# Shaping a nanobody against an Arabidopsis glycosyltransferase

The target is glycosyltransferase family protein 64 C3 from Arabidopsis thaliana.

Target sequence: DPDPCDATNQREFQKLRSDQITVLINGYSEYRIPLLQTIVASYSSSSIVSSILVLWGNPSTPDQLLDQLYQNLTQYSPGSASISLIQQSSSSLNARFLPRSSVDTRAVLICDDDVEIDQRSLEFAFSVWKSNPDRLVGTFVRSHGFDLQGKEWIYTVHPDKYSIVLTKFMMMKQDYLFEYSCKGGVEMEEMRMIVDQMRNCEDILMNFVAADRLRAGPIMVGAERVRDWGDARNEEVEERVRDVGLSSRRVEHRKRRGNCIREFHRVMGKMPLMYSYGKVVNSVGEQGLCRKAGKLVFCDRD

Starting nanobody, numbered sequentially along the chain: QVQLQESGGGLVQPGGSLRLSCAASGFTFSDYWMSWVRQAPGEGREWVSDISGSGGYTYYADSVKGRFTIARDNVKNTLYLLMDSLKSDDTAVYYCARELEYDSSGEGYFDYWGQGTQVTVSS

The two are predicted to dock like this:
Amino acid sequence: DPDPCDATNQREFQKLRSDQITVLINGYSEYRIPLLQTIVASYSSSSIVSSILVLWGNPSTPDQLLDQLYQNLTQYSPGSASISLIQQSSSSLNARFLPRSSVDTRAVLICDDDVEIDQRSLEFAFSVWKSNPDRLVGTFVRSHGFDLQGKEWIYTVHPDKYSIVLTKFMMMKQDYLFEYSCKGGVEMEEMRMIVDQMRNCEDILMNFVAADRLRAGPIMVGAERVRDWGDARNEEVEERVRDVGLSSRRVEHRKRRGNCIREFHRVMGKMPLMYSYGKVVNSVGEQGLCRKAGKLVFCDRD
Amino acid sequence: QVQLQESGGGLVQPGGSLRLSCAASGFTFSDYWMSWVRQAPGEGREWVSDISGSGGYTYYADSVKGRFTIARDNVKNTLYLLMDSLKSDDTAVYYCARELEYDSSGEGYFDYWGQGTQVTVSS
């Protein structure tokens, strides 16, 4: 689209499809192409997926490789979803949230090229989102916190609360794309520049946008099967050519994301992130564990 | 085509200093975070430091903080590592690497690497 922020291209929410989603998936690494193809095929097999937009952000990738990727994406994805490969005009992470006229669904799923989630869990997440269309809904969460000793906001994990959904799997109302990319004036421009400078933290910024608008935290949903190929602590990750074992790099990552939170707070003059508690799971008959005849079973189960 | 070429390694006594350089070509250098990564004999790779595209943000591994300084010159498309107070533990091949993507779990990776330059610290 020549001007993604042209408001005349925005459709009214009520005219958008309510029964399906559009998947927006980033790609950058040529080494991850086989995994990306698998993930796209998986999403395409779901009846709730209307279209999949693969957003290719690596400007160094040869055109011949991109042509082959597109052929493989369409050949190996047998569902009815339309599949597009979009070579982005820049490597900016903010570009993953650009509004696009081809998005005709109320919900979008933002996801990375290294996480697999099963079809039932995808459909369940969509059901939860439909009941909560203004909230970010996802399977991977983190938290902000305040470090009293350092007197600063930090990026962290709490065992029982969260405030940030990760773009590994983030379902949201499609108009948040316009909110992120096109609104908020000078403040949002500065915060998007921070994302560009950090080459990180677009997911945190989207959580700031949603929390500020909604005055509520995101929703975590459970998944039956998840494979996170991007986490080197998982054994399957070693099949990809990666620099594993750099523990100081993980500390740097947390510091960089904490710096993003502090910078976004400084620019906005407030901390809009709000904690959410608990995880929504697709289980009605499972009410904790009881011991029956020497076995641990769910209590309200026949 | 992306190319990274390190130089400036050598033999130095403990307590000495070296400056490593990495010449970059084939991409818009100022758009990318760059890292130094080192590999000691018989060991895995150890991330040393990184710097933002503009140079405004820098981070260091604890093992080198206070002794090493990362810098870049976006006019000359060159990355630097200024190493002071060198120790025998700093002996390694030092690689320049371009950061590609940083996942939310803290596992980043590098899509292009230089060939490395040897730094040896011995008396």

All structures and binding effects here are computed rather than measured, and could be mistaken.

## CDR3 and the target loop around Y28

Round 1. What happens to binding if we change the binder's E to Y at position 101, E to D at 107 and G to A at 108?

Result: Predicted binding is roughly unchanged, so the starting design remains the parent, the best so far. Y101 and A108 make fuller contact with target Y28 and R249, respectively, but the shorter D107 loses a salt bridge to target R250. These effects may cancel.

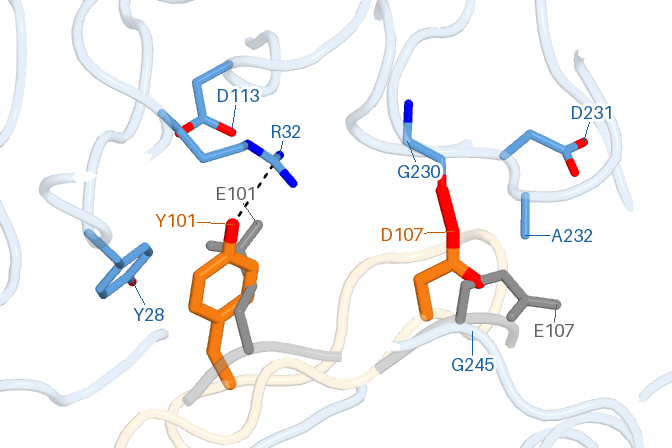
E to Y at 101 and E to D at 107, with old side chains gray, new ones orange and target residues, including Y28 and G230, blue. Here and below, any dashes link polar atoms that lie close in one sampled model; a bond that most other predictions lack is treated as absent in the text.

Round 2. True or false: E to L at position 101 would outperform the parent.

Result: True, binding is predicted to improve, and this becomes the parent. Glutamate only grazes target Y28, whereas leucine rests against target Y28, S91 and R199, suggesting that nonpolar packing suits this spot. The binder also shifts, and its D62 forms a salt bridge with target K255.

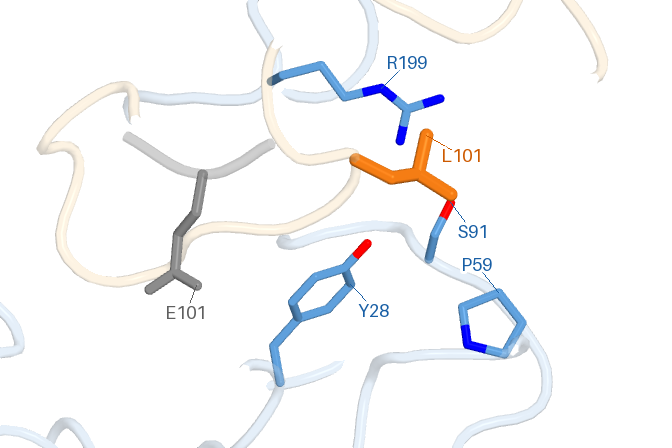
E to L at 101 near target Y28, S91 and R199, with the old binder overlaid on the new pose.

## CDR2 and CDR3 along the target's helices and loops

Round 3. What is the effect of Y to W at position 59 with L to Y at 101?

Result: Negative, by a large predicted margin. W59 keeps its packing partners but lacks the hydrogen bond to target N259, while Y101 retains only target Y28. The pose moves, perhaps to accommodate the bulkier tryptophan, though neither mutation can be blamed alone.

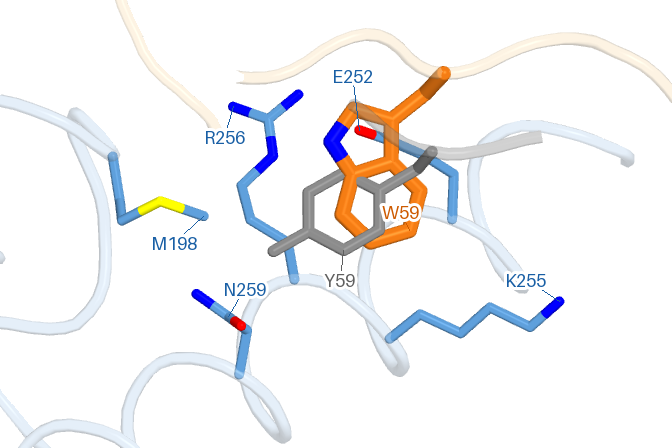
Y to W at 59 beside target E252, K255, R256 and N259.

Round 4. Should we expect L to T at position 100, with L to Y at 101, to keep, gain or lose binding?

Result: It is expected to lose binding. The smaller, polar T100 hardly reaches target Y28. Y101 hydrogen-bonds to target N26, but the repositioned binder loses polar bonds to target K255 and N259, which may outweigh that gain.

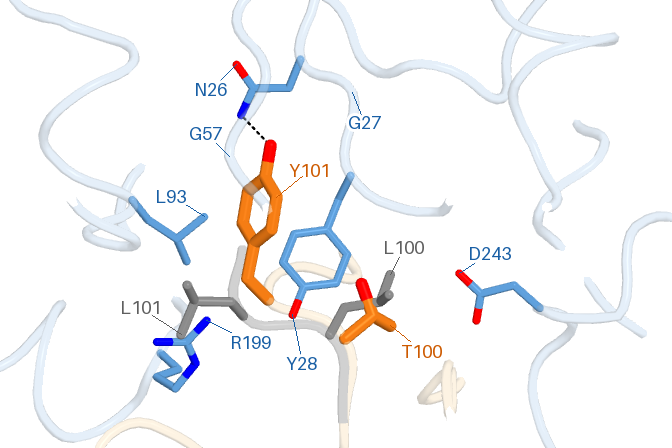
L to T at 100 and L to Y at 101, overlaid near target N26, Y28 and L93.

Round 5. Does L to G at position 100, again with L to Y at 101, make a better binder?

Result: No, the prediction is about level, and the parent stays. Glycine also gives up packing against target Y28, while Y101 lies against target Y28 and L93. Lost packing at 100 therefore seems insufficient to explain threonine's poorer showing.

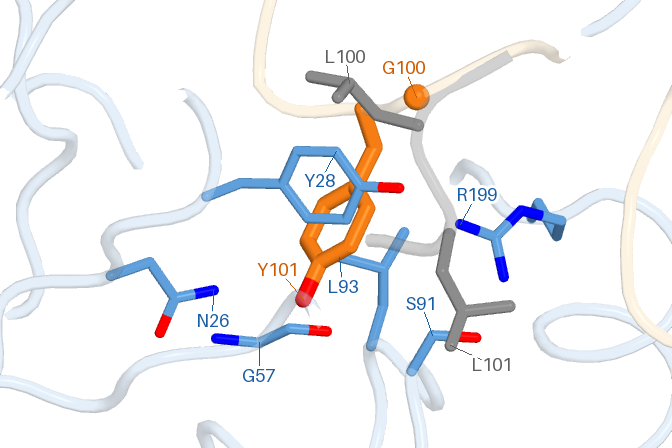
L to G at 100 and L to Y at 101, overlaid near target Y28, L93 and R199.

Round 6. What happens if we combine L to Y at position 101, D to S at 103 and S to G at 104?

Result: Little changes in predicted binding, and none is kept. Y101 meets target L93 and R199. The hydrogen bond to target D112 passes from binder position 104 to 103, and the G104 backbone bonds to target R257. This looks like an even exchange.

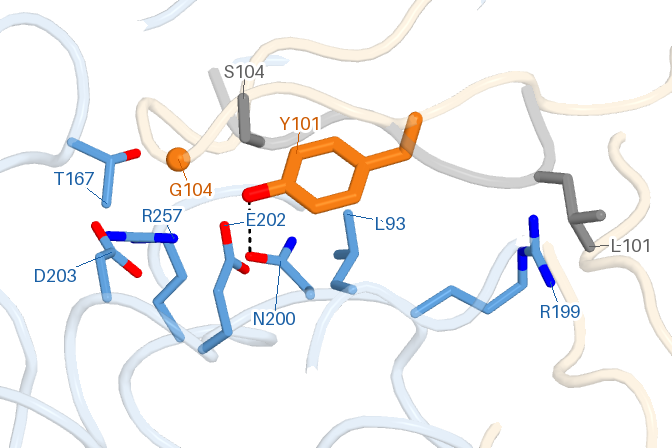
L to Y at 101 and S to G at 104, overlaid near target L93, R199 and R257.

Round 7. True or false: Y to F at position 59 with D to G at 103 would beat the parent.

Result: True in the prediction, and both mutations carry forward. Without the hydroxyl, F59 trades its hydrogen bond to target N259 for packing and stays against target K255 and R256. Nearby, binder Y57 gains a hydrogen bond to target E263. G103 removes a charge that makes little contact and may let the loop relax. Either mutation could be responsible.

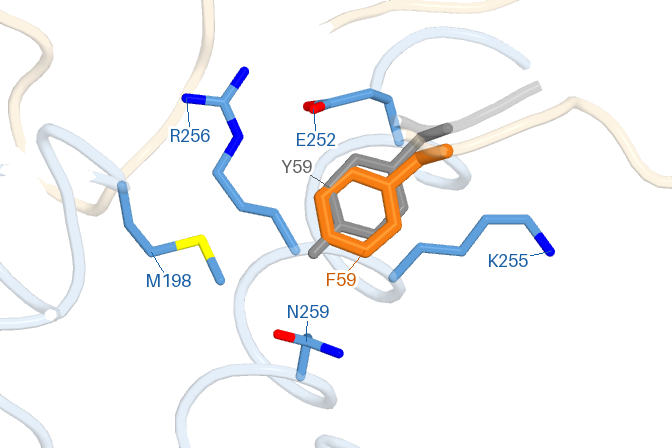
Y to F at 59 beside target K255, R256 and N259.

Round 8. How does D to Q at position 31 with S to E at 105 affect binding?

Result: Negatively, though the predicted loss is slight. Position 31, in CDR1, switches hydrogen-bond partners from target R199 to S91. E105 forms salt bridges with target R142 and R250 but approaches the target's acidic E235. That repulsion, or the altered pose, may offset the new pairings.

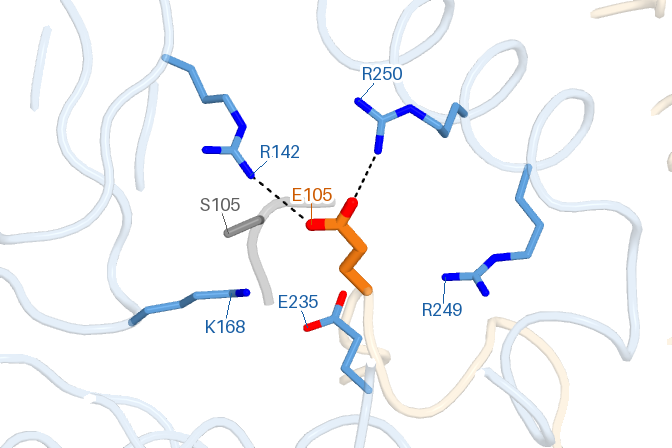
S to E at 105, overlaid near target R142, E235 and R250.

Round 9. Would F to Y at position 59, L to R at 101 and G to D at 103 keep, gain or lose binding?

Result: A loss is predicted. Two mutations undo round 7, and binder Y57 loses its bond to target E263. R101 keeps target Y28 but leaves target R199, plausibly because two positive charges repel.

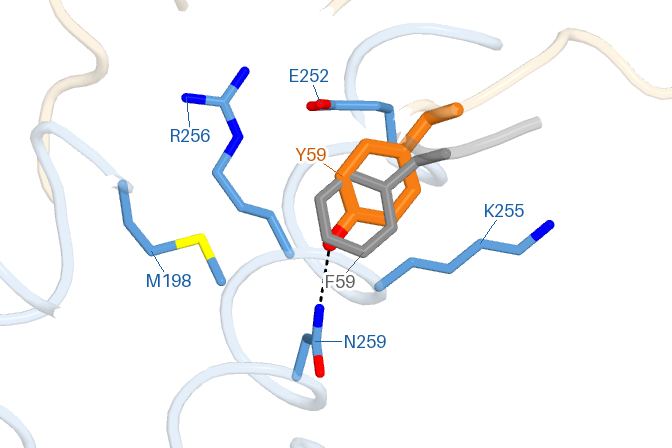
F to Y at 59 among target E252, K255, R256 and N259.

Round 10. Does F to Y at position 59, with L to Y at 101 and G to Q at 103, improve the binder?

Result: No, modelled binding is weaker. Y101 contacts target Y28, S91 and R199, and Q103 merely brushes target R249. Again Y59 recovers its bond to target N259 while binder Y57 loses its bond to target E263, hinting at a poor trade.

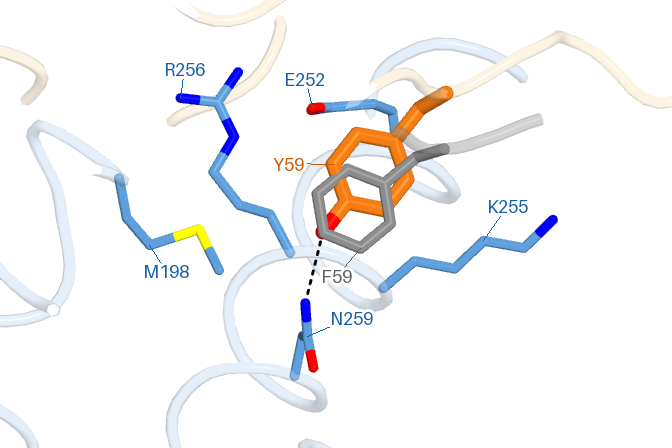
F to Y at 59 near target M198, E252 and N259.

## The later part of CDR3

Round 11. What happens with G to K at position 106 and Y to W at 109?

Result: Computed binding stays about the same, so the parent stands. W109 settles against target V244, R249 and E252. K106 loses glycine's backbone hydrogen bond to target H253 and brings a positive charge near target K168, possibly cancelling any benefit.

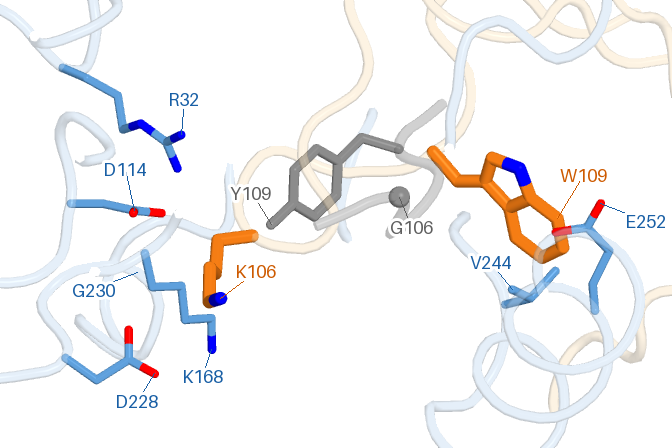
G to K at 106 and Y to W at 109 near target K168, V244 and E252.

Round 12. True or false: Y to W at position 109 alone would outperform the parent.

Result: True, by a slight predicted margin, and it becomes the parent. Tyrosine's hydrogen bond to the target's G230 backbone and contact with its V241 give way to packing against target V244, R249 and E252. The broader ring seems to suit this surface, and the comparison suggests K106 carries a small cost.

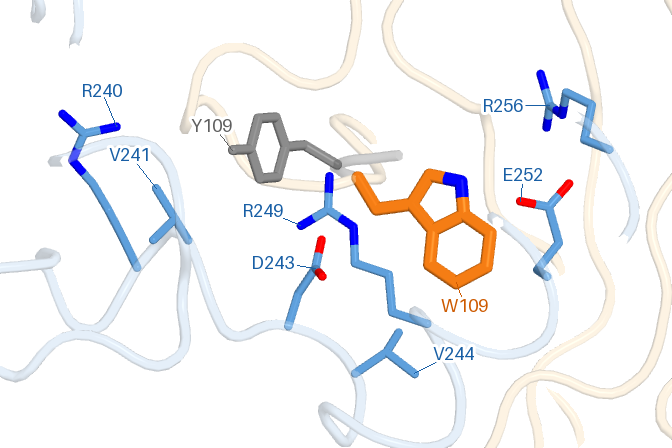
Y to W at 109 beside target V241, V244, R249 and E252.

Round 13. What is the effect of L to W at position 101 with S to Y at 105?

Result: Neutral in the prediction, and neither is kept. W101 adds hydrogen bonds to target S91 and R199, and Y105 lies against target A232, R249 and H253. Binder Y102 loses its bond to target N26, but the contacts do not fully explain the tie.

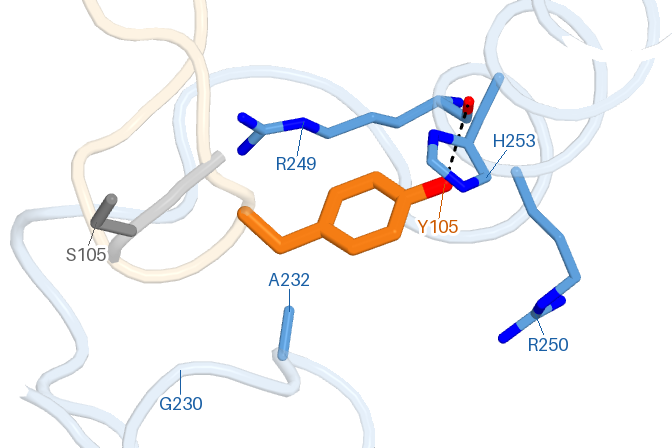
S to Y at 105, overlaid near target A232, R249 and H253.

Round 14. Is E to L at position 107 likely to keep, gain or lose binding?

Result: It is expected to keep it, leaving the parent in place. Leucine gives up a salt bridge to target R32 and a hydrogen bond to target S29. Its packing against target R32, G230 and V241 apparently compensates.

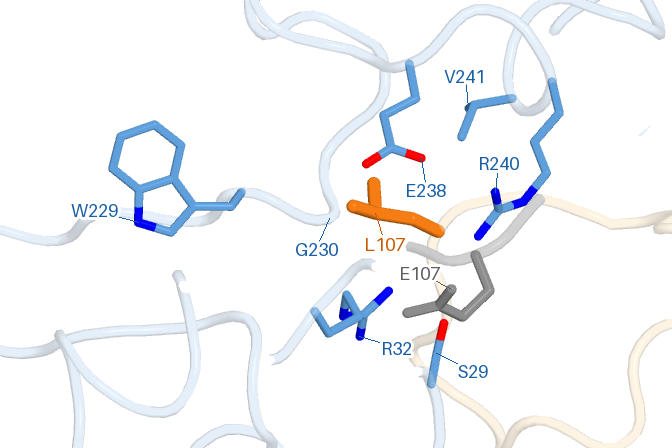
E to L at 107 near target S29, R32, G230 and V241.

## The whole interface

The best design comes from round 12 and is predicted to bind far better than the start. It carries Y to F at position 59, E to L at 101, D to G at 103 and Y to W at 109.

Final sequence: QVQLQESGGGLVQPGGSLRLSCAASGFTFSDYWMSWVRQAPGEGREWVSDISGSGGYTFYADSVKGRFTIARDNVKNTLYLLMDSLKSDDTAVYYCARELLYGSSGEGWFDYWGQGTQVTVSS

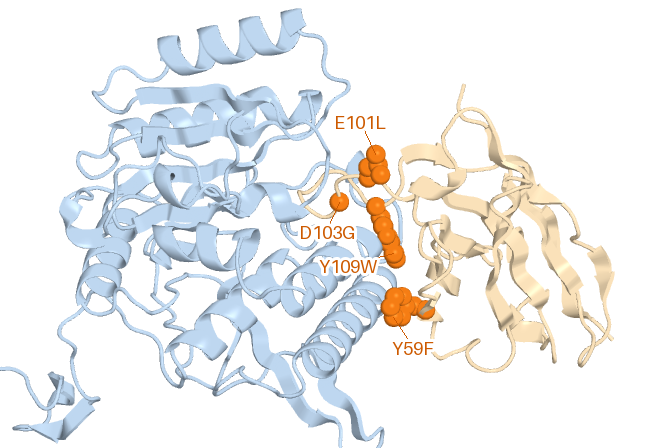
The final complex, with the target pale blue, the binder pale orange and mutated side chains as orange spheres.

The predictions favor aromatic binder residues against the target's helices: W33 and Y57 around target M198, and W47 and F59 along target K255. Binder D50 and E99 pair with target R256, and binder D62 with target K255, though these acids are never varied.

In CDR3, they favor leucine over glutamate at 101, beside target R199, and mildly prefer tryptophan at 109, against target V244. Glycine at 103 is favored together with phenylalanine at 59, while 107 accepts either glutamate or leucine.

They discourage the combinations containing tryptophan or restored tyrosine at 59, threonine at 100 or arginine at 101, and suggest caution when placing a charge near a like one. Extra bulk or additional polar bonds do not reliably improve predicted binding.